Client: How does a minibinder hold a mostly helical surface where leucines and aromatic rings lie among charged side chains? The target is a rice (Oryza) ECM29 ARM-like repeats domain-containing protein.

Target sequence: MIKFLMKCFQKSDGSDFLQEDLSNCPVSKLCIILEHAMSYEGSSELHALALKSLVDISSRQPKLVSSRYVNRLLWLRTLLGHVDADAREATSRLLGITSSALSSTAALDLLSELTSTFDQNRPSRFENYHGLLCAIGYITAGCLKESYLILGYSRAGFLGG

Starting binder: MSKEEEKKKIEKIIKTLEEKIDIFTNEEKFEEWFEKFVENMKNKDDPEYREYAKRIIRLQVRSLRGAVRLLRELLKRR

Modelled complex:
């Protein structure tokens, strides 16, 4: 189902995404479906697909993503420790995109908080540590409003991952 | 936040990242760091897990260097 809905989204011309009532637009309903998929604990592949789909939506509609996730940073930070590496990477990209929509002070405070956790060497699990490493790069790019995140930047030499 | 507080925070982040880069790019420092990193993990003695984890962590050095470069550019703008 998710793959079909994402193909429909990718083929749309974007006219449906210009509506001011974002709570009722098709893209917002798609985001709700993708977020609901994260509640199915039995499939790490489903979680990775849902998060990668949210990254794809954010590449095309960054204001939608920022409005949804600026008040959900704790949820995204929890997902940085996901068991699936693709899910961790997608979450780190969502954090970067969301950081570009935060105030400069808020984005820097987030980066400072994550690097303080990293500095204290408190890795409860490898997954948490890897997620933090990925997020630091994307959030730093977001703080500087670098176009890499918005243009769907592939993993060229800057992020290495 | 004042300009001085912001600059100090950015400098602290850079210092933290550069210290990790130094550790991750020096074989002796990395091996010593890695033993403490895994000491409380269930898989600490699994050689396949250890090699996988080391490779993934060391792959992030390029991203950390990129982050330091961007943060130093941010300092220049202040």
């Amino acid at each position: 189902m998710i793959k079909f809905l994402m193909k429909c989204f990718q083929k749309s011309d974007g006219s449906d995404f210009l509506q001011e009532d974002l709570s009722n637009c098709p893209v917002s309903k798609l985001c709700i479906i993708l977020e609901h998929a994260m509640s199915y604990e039995g499939s790490s592949e489903l979680h990775a697909l849902a998060l990668k789909s949210l990254v794809d939506i954010s590449s095309r509609q960054p204001k939608l993503v920022s409005s949804r996730y600026v008040n959900r940073l704790l949820w995204l930070r929890t997902l940085l420790g996901h068991v699936d590496a693709d899910a961790r990477e997608a979450t780190s990209r969502l954090l970067g995109i969301t950081s570009s929509a935060l105030s400069s002070t808020a984005a820097l405070d987030l980066l400072s908080e994550l690097t303080s956790t990293f500095d204290q060497n408190r890795p409860s699990r490898f997954e948490n540590y890897h997620g933090l490493l990925c997020a630091i790069g994307y959030i730093t790019a977001g703080c500087l409003k670098e176009s890499y995140l918005i243009l769907g930047y592939s993993r060229a030499g800057f992020l290495g991952g | 936040m004042s300009k001085e507080e912001e600059k100090k925070k950015i400098e602290k982040i850079i210092k933290t990242l550069e210290e990790k880069i130094d550790i991750f790019t020096n074989e002796e420092k990395f091996e010593e760091w890695f033993e403490k990193f895994v000491e409380n993990m269930k898989n600490k003695d699994d050689p396949e897990y250890r090699e996988y984890a080391k490779r993934i962590i060391r792959l992030q050095v390029r991203s950390l260097r990129g982050a330091v470069r961007l943060l130093r550019e941010l300092l220049k703008r202040r």

Consultant: It has to cover the nonpolar groups without stranding the polar ones. Here binder helices 1 and 3 lie against the target's helices, while helix 2 reaches target F126 and Y129. All structures and outcomes here are computed, not measured.

Client: What does K9T+L71F do to the starting binder?

Consultant: Predicted affinity is much lower. Binder K9 originally forms a salt bridge with target D109, and binder L71 rests on target T140. The mutant has no reliable modelled placement, so neither lost charge nor added bulk can be singled out.

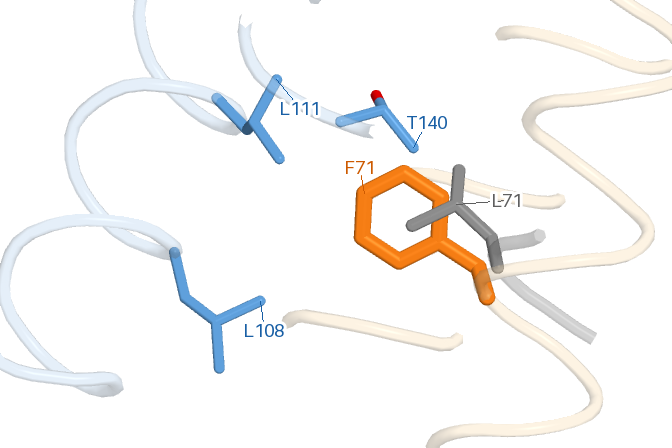
L71F near target L108, L111 and T140, with the old side chain gray, the new one orange and target residues blue. These views use one predicted model apiece and draw its polar contacts as dashes; a bond that most other predictions lack is treated as absent in the text.

Client: And M1F+Q60I?

Consultant: This pair is expected to hurt badly. Position 1 still meets target T105, and isoleucine at 60 adds target H130 to L133. Binder K9 and F24 lose some packing, but blame cannot be divided between the substitutions.

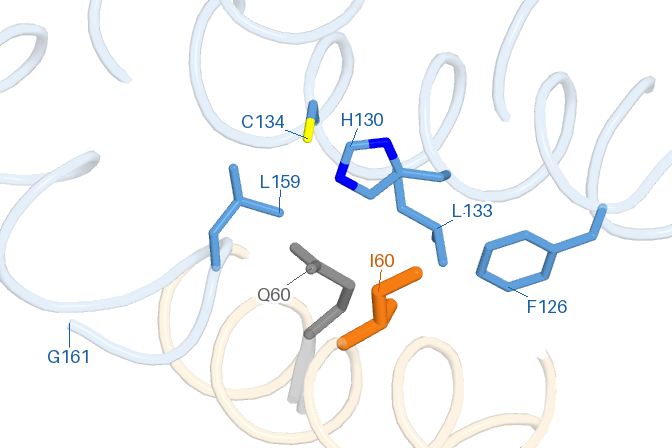
Q60I beside target H130, L133 and C134.

Client: What about I10V, in helix 1?

Consultant: Predicted affinity hardly moves. Valine still reaches target L108, so the extra carbon seems dispensable. The starting design remains the incumbent.

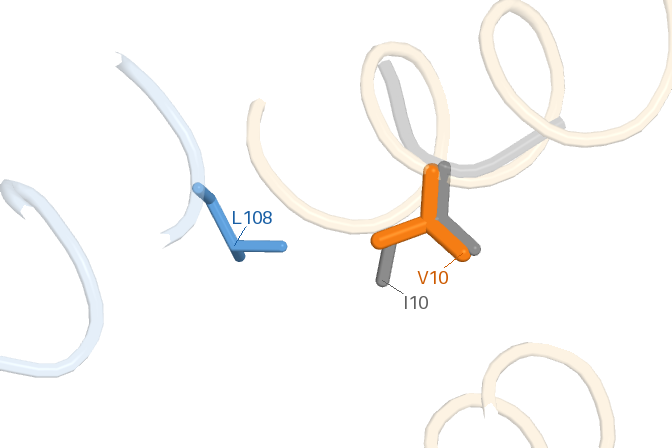
I10V with target L108.

Client: How does Q60H, in helix 3, fare?

Consultant: Predicted affinity is higher, and this mutant becomes the incumbent. Like glutamine, histidine lies against target L133; its flat ring may fit there better. Elsewhere, binder K20 gains a hydrogen bond to target D119's backbone and binder I57 meets target Y129, so the benefit could be indirect.

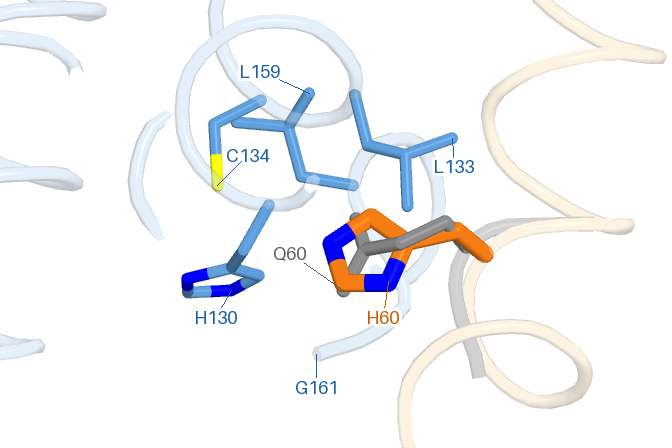
Q60H among target H130, L133 and C134.

Client: And H60F on that background?

Consultant: It is predicted to make little difference, so histidine stays. Phenylalanine touches target H130 and C134 as well as L133, while some contacts elsewhere disappear. Both rings serve, suggesting that shape matters more than histidine's polarity.

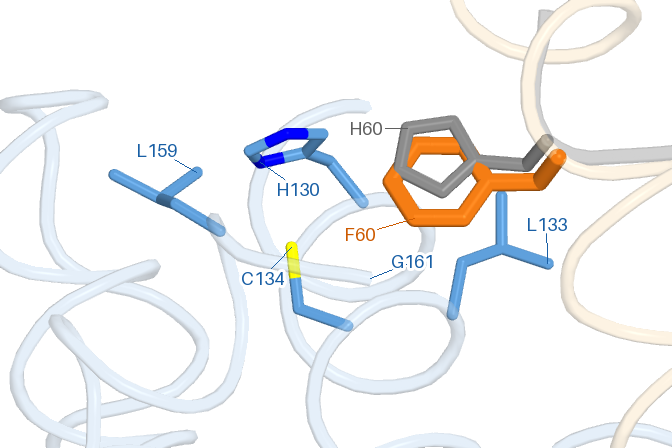
H60F among target H130, L133 and C134.

Client: What happens with I57V+L71F?

Consultant: Predicted affinity is lower. The shorter valine keeps target Y129 but loses F126. Phenylalanine at 71 extends beyond target T140 to L108, L111 and L144, while binder L17 loses target F118 and I136. The ring may wedge helix 1 away, though the valine could also be responsible.

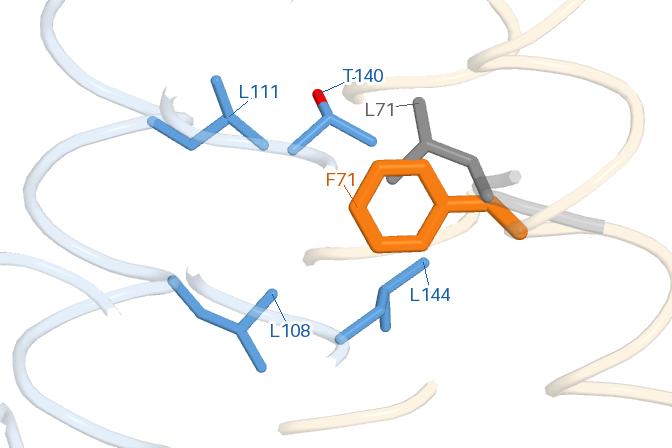
L71F with target L108, L111, T140 and L144.

Client: What about F24Y?

Consultant: The prediction is essentially unchanged. Phenylalanine touches target F118 and Y129; tyrosine gives up F118 and hydrogen-bonds to Y129, apparently an even exchange.

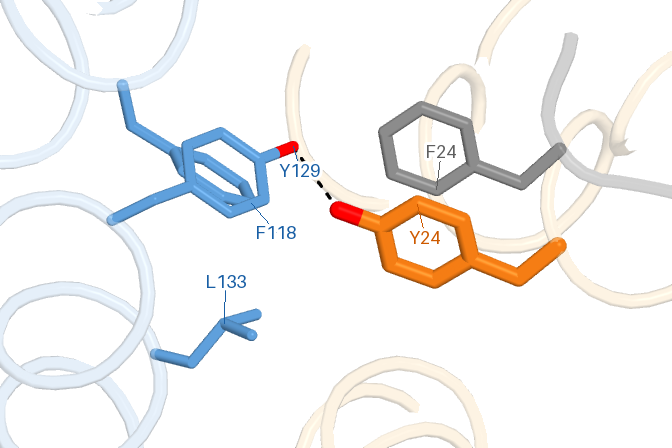
F24Y near target F118, Y129 and L133.

Client: And E73L?

Consultant: No real change is expected. The glutamate only grazes target L144, and leucine finds no lasting partner, so its greasiness goes unused.

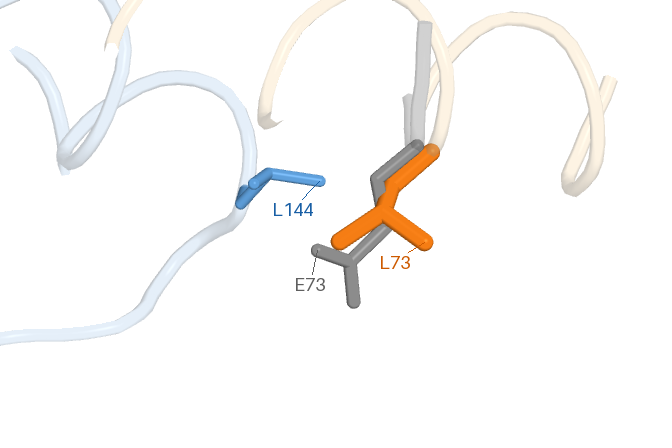
E73L near target L144.

Client: How about N40F+L74Q?

Consultant: Predicted affinity stays about level. Loop residue 40 goes from brushing target R122 to lying on P123, and glutamine at 74 keeps leucine's contact with target L144. A gain and a loss could be cancelling.

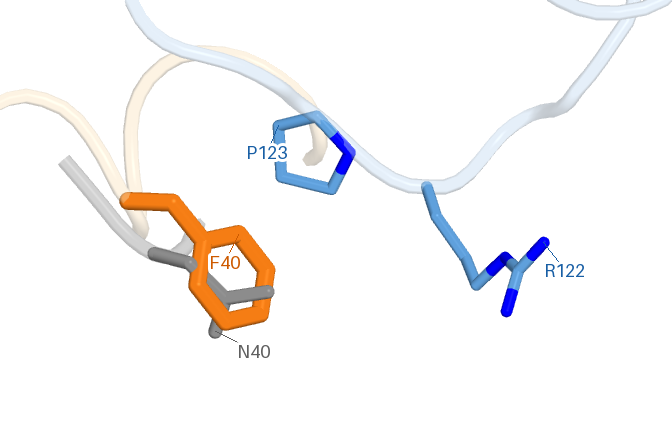
N40F beside target R122 and P123.

Client: What does E6F do?

Consultant: It is expected neither to help nor to hurt. The ring adds target S104 to the existing L108 contact, but a small polar serine probably offers it little.

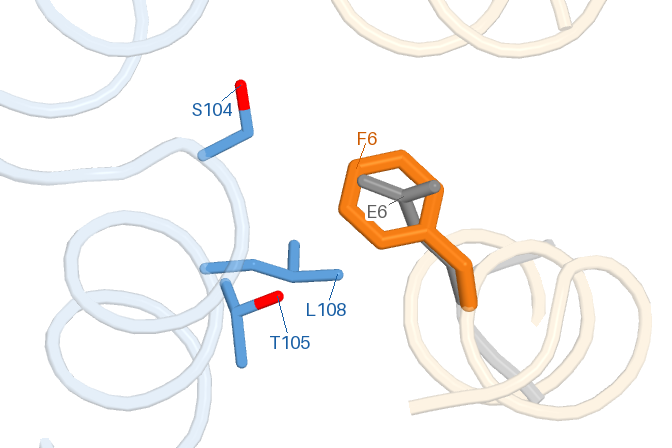
E6F with target S104, T105 and L108.

Client: And L71Q?

Consultant: That is expected to hurt. Glutamine still touches target T140, hydrogen-bonds to its backbone and reaches L144, but the binder shifts and loses contacts with target S112 and P123. Both replacements at 71 appear only in poorer mutants, suggesting a preference for leucine's size and nonpolar character.

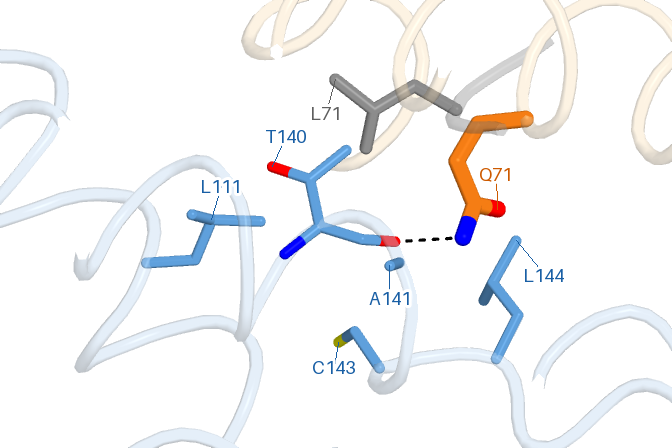
L71Q near target L111, T140 and L144.

Client: What about I56Y+R77V?

Consultant: This mutant has lower predicted affinity. Tyrosine meets the same target residues as isoleucine, F126 and H130, while valine loses arginine's contact with target L144. Either crowding at 56 or lost reach at 77 could account for it.

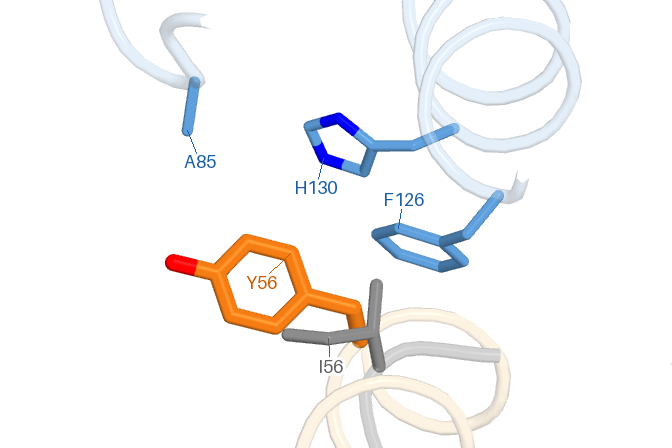
I56Y beside target F126 and H130.

Client: And L64W, midway along helix 3?

Consultant: Predicted affinity is far lower. Tryptophan retains leucine's partners, target F118 and L133, and adds a hydrogen bond to the L133 backbone. However, binder L17 loses target F118 and binder I57 loses Y129. The large indole probably crowds its neighbours out of place.

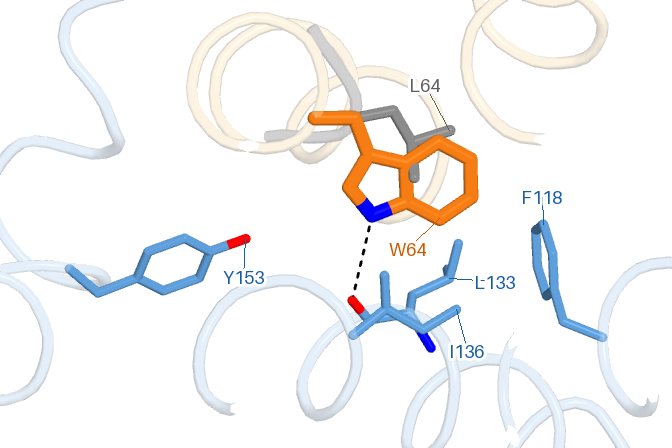
L64W among target F118, L133 and I136.

Client: How does K20V fare?

Consultant: Affinity is predicted to be lower. Lysine lays its carbon chain on target F118 and hydrogen-bonds to N121 and the D119 backbone. Valine keeps only F118, so length and a polar tip both seem useful here.

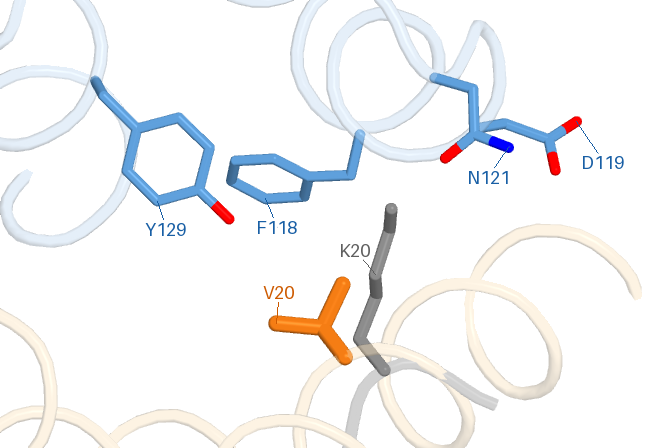
K20V with target F118, D119 and N121.

Client: What about M41F+S63T?

Consultant: The computed result is much the same as the incumbent's. Position 41 expands from target F126 to P123, S124 and R125 as well, and position 63 swaps glancing contacts with target L133 and F158 for Y153. Broader contact brings no evident gain.

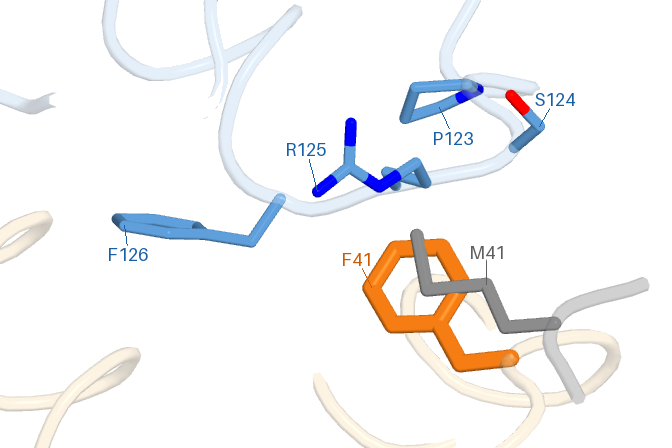
M41F along target P123, S124, R125 and F126.

Client: And L74M?

Consultant: Predicted affinity holds steady. Methionine keeps target L144 and adds C143. With glutamine also accommodated in a pair, this position looks permissive.

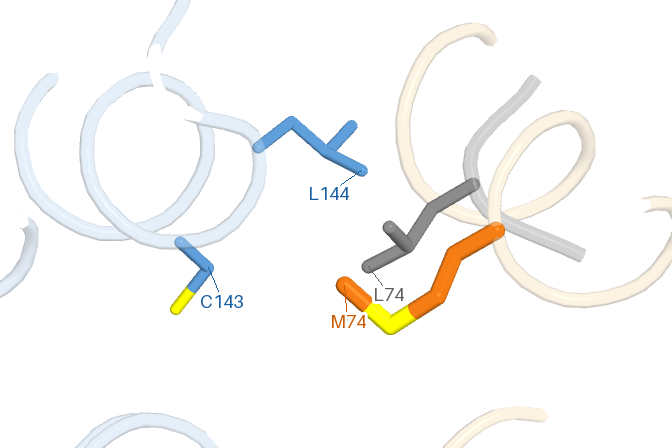
L74M beside target C143 and L144.

Client: What does T16I+M41I do?

Consultant: It is expected to help, and both substitutions join Q60H in the incumbent. Isoleucine at 16 adds target T115 to D119, while position 41 moves from target F126 to P123 and S124. Binder K20 gains a salt bridge with target D119, and binder E39 reaches target R122. Snugger nonpolar packing is plausible, but neither substitution can be credited alone.

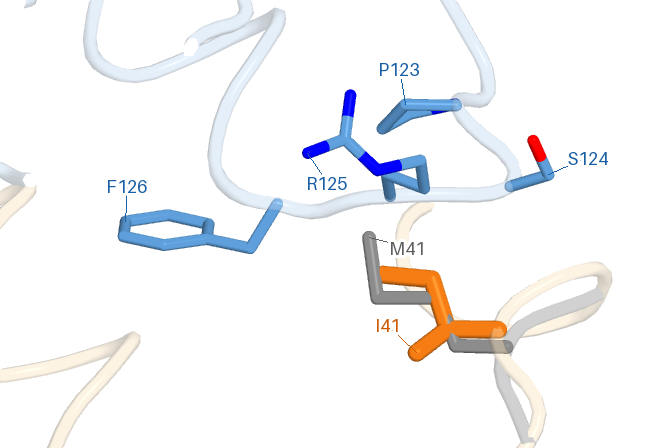
M41I along target P123, S124, R125 and F126.

Client: And R78L, at the binder's C-terminus?

Consultant: Predicted affinity is about the same, so arginine stays. It only skims target S104, and leucine makes no persistent contact.

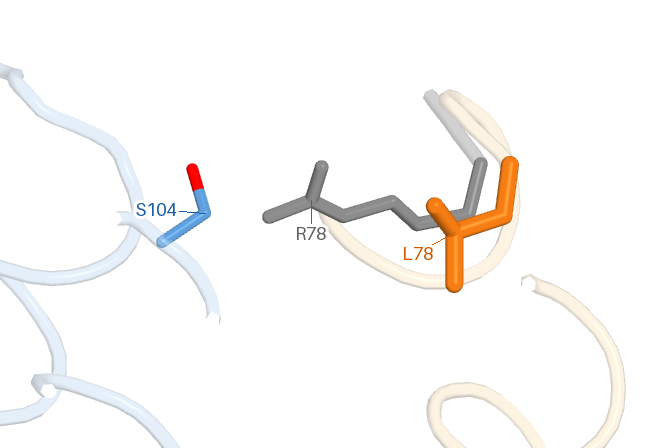
R78L near target S104.

Client: Which design comes out best?

Consultant: T16I+M41I+Q60H, with a confidently modelled interface and much higher predicted affinity than the start.

Its sequence: MSKEEEKKKIEKIIKILEEKIDIFTNEEKFEEWFEKFVENIKNKDDPEYREYAKRIIRLHVRSLRGAVRLLRELLKRR

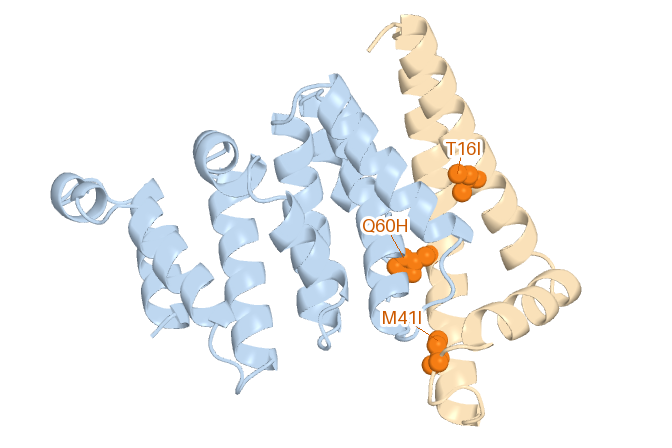
The final complex, with the target pale blue, the binder pale orange and side chains that differ from the start as orange spheres.

Client: So what does this target want from a binder?

Consultant: The predictions favor moderately sized aliphatic side chains along the centre: binder I13, L17, L64 and L71 cover target L111, F118, L133, I136 and T140. Binder W33, F37, I56 and I57 gather around target F126 and Y129. They also favor a ring at 60 against target L133 and, as a pair, isoleucines at 16 and 41.

Near the acidic residues, long basic side chains look suitable, with binder K20 pairing with target D119 and, on less direct evidence, binder K9 with target D109. The predictions argue against tryptophan at 64, valine at 20, and glutamine or possibly phenylalanine at 71. Extra hydrophobicity at peripheral positions 6, 73 and 78 is expected to buy little, and a new hydrogen bond is a poor bargain when it disturbs the surrounding packing.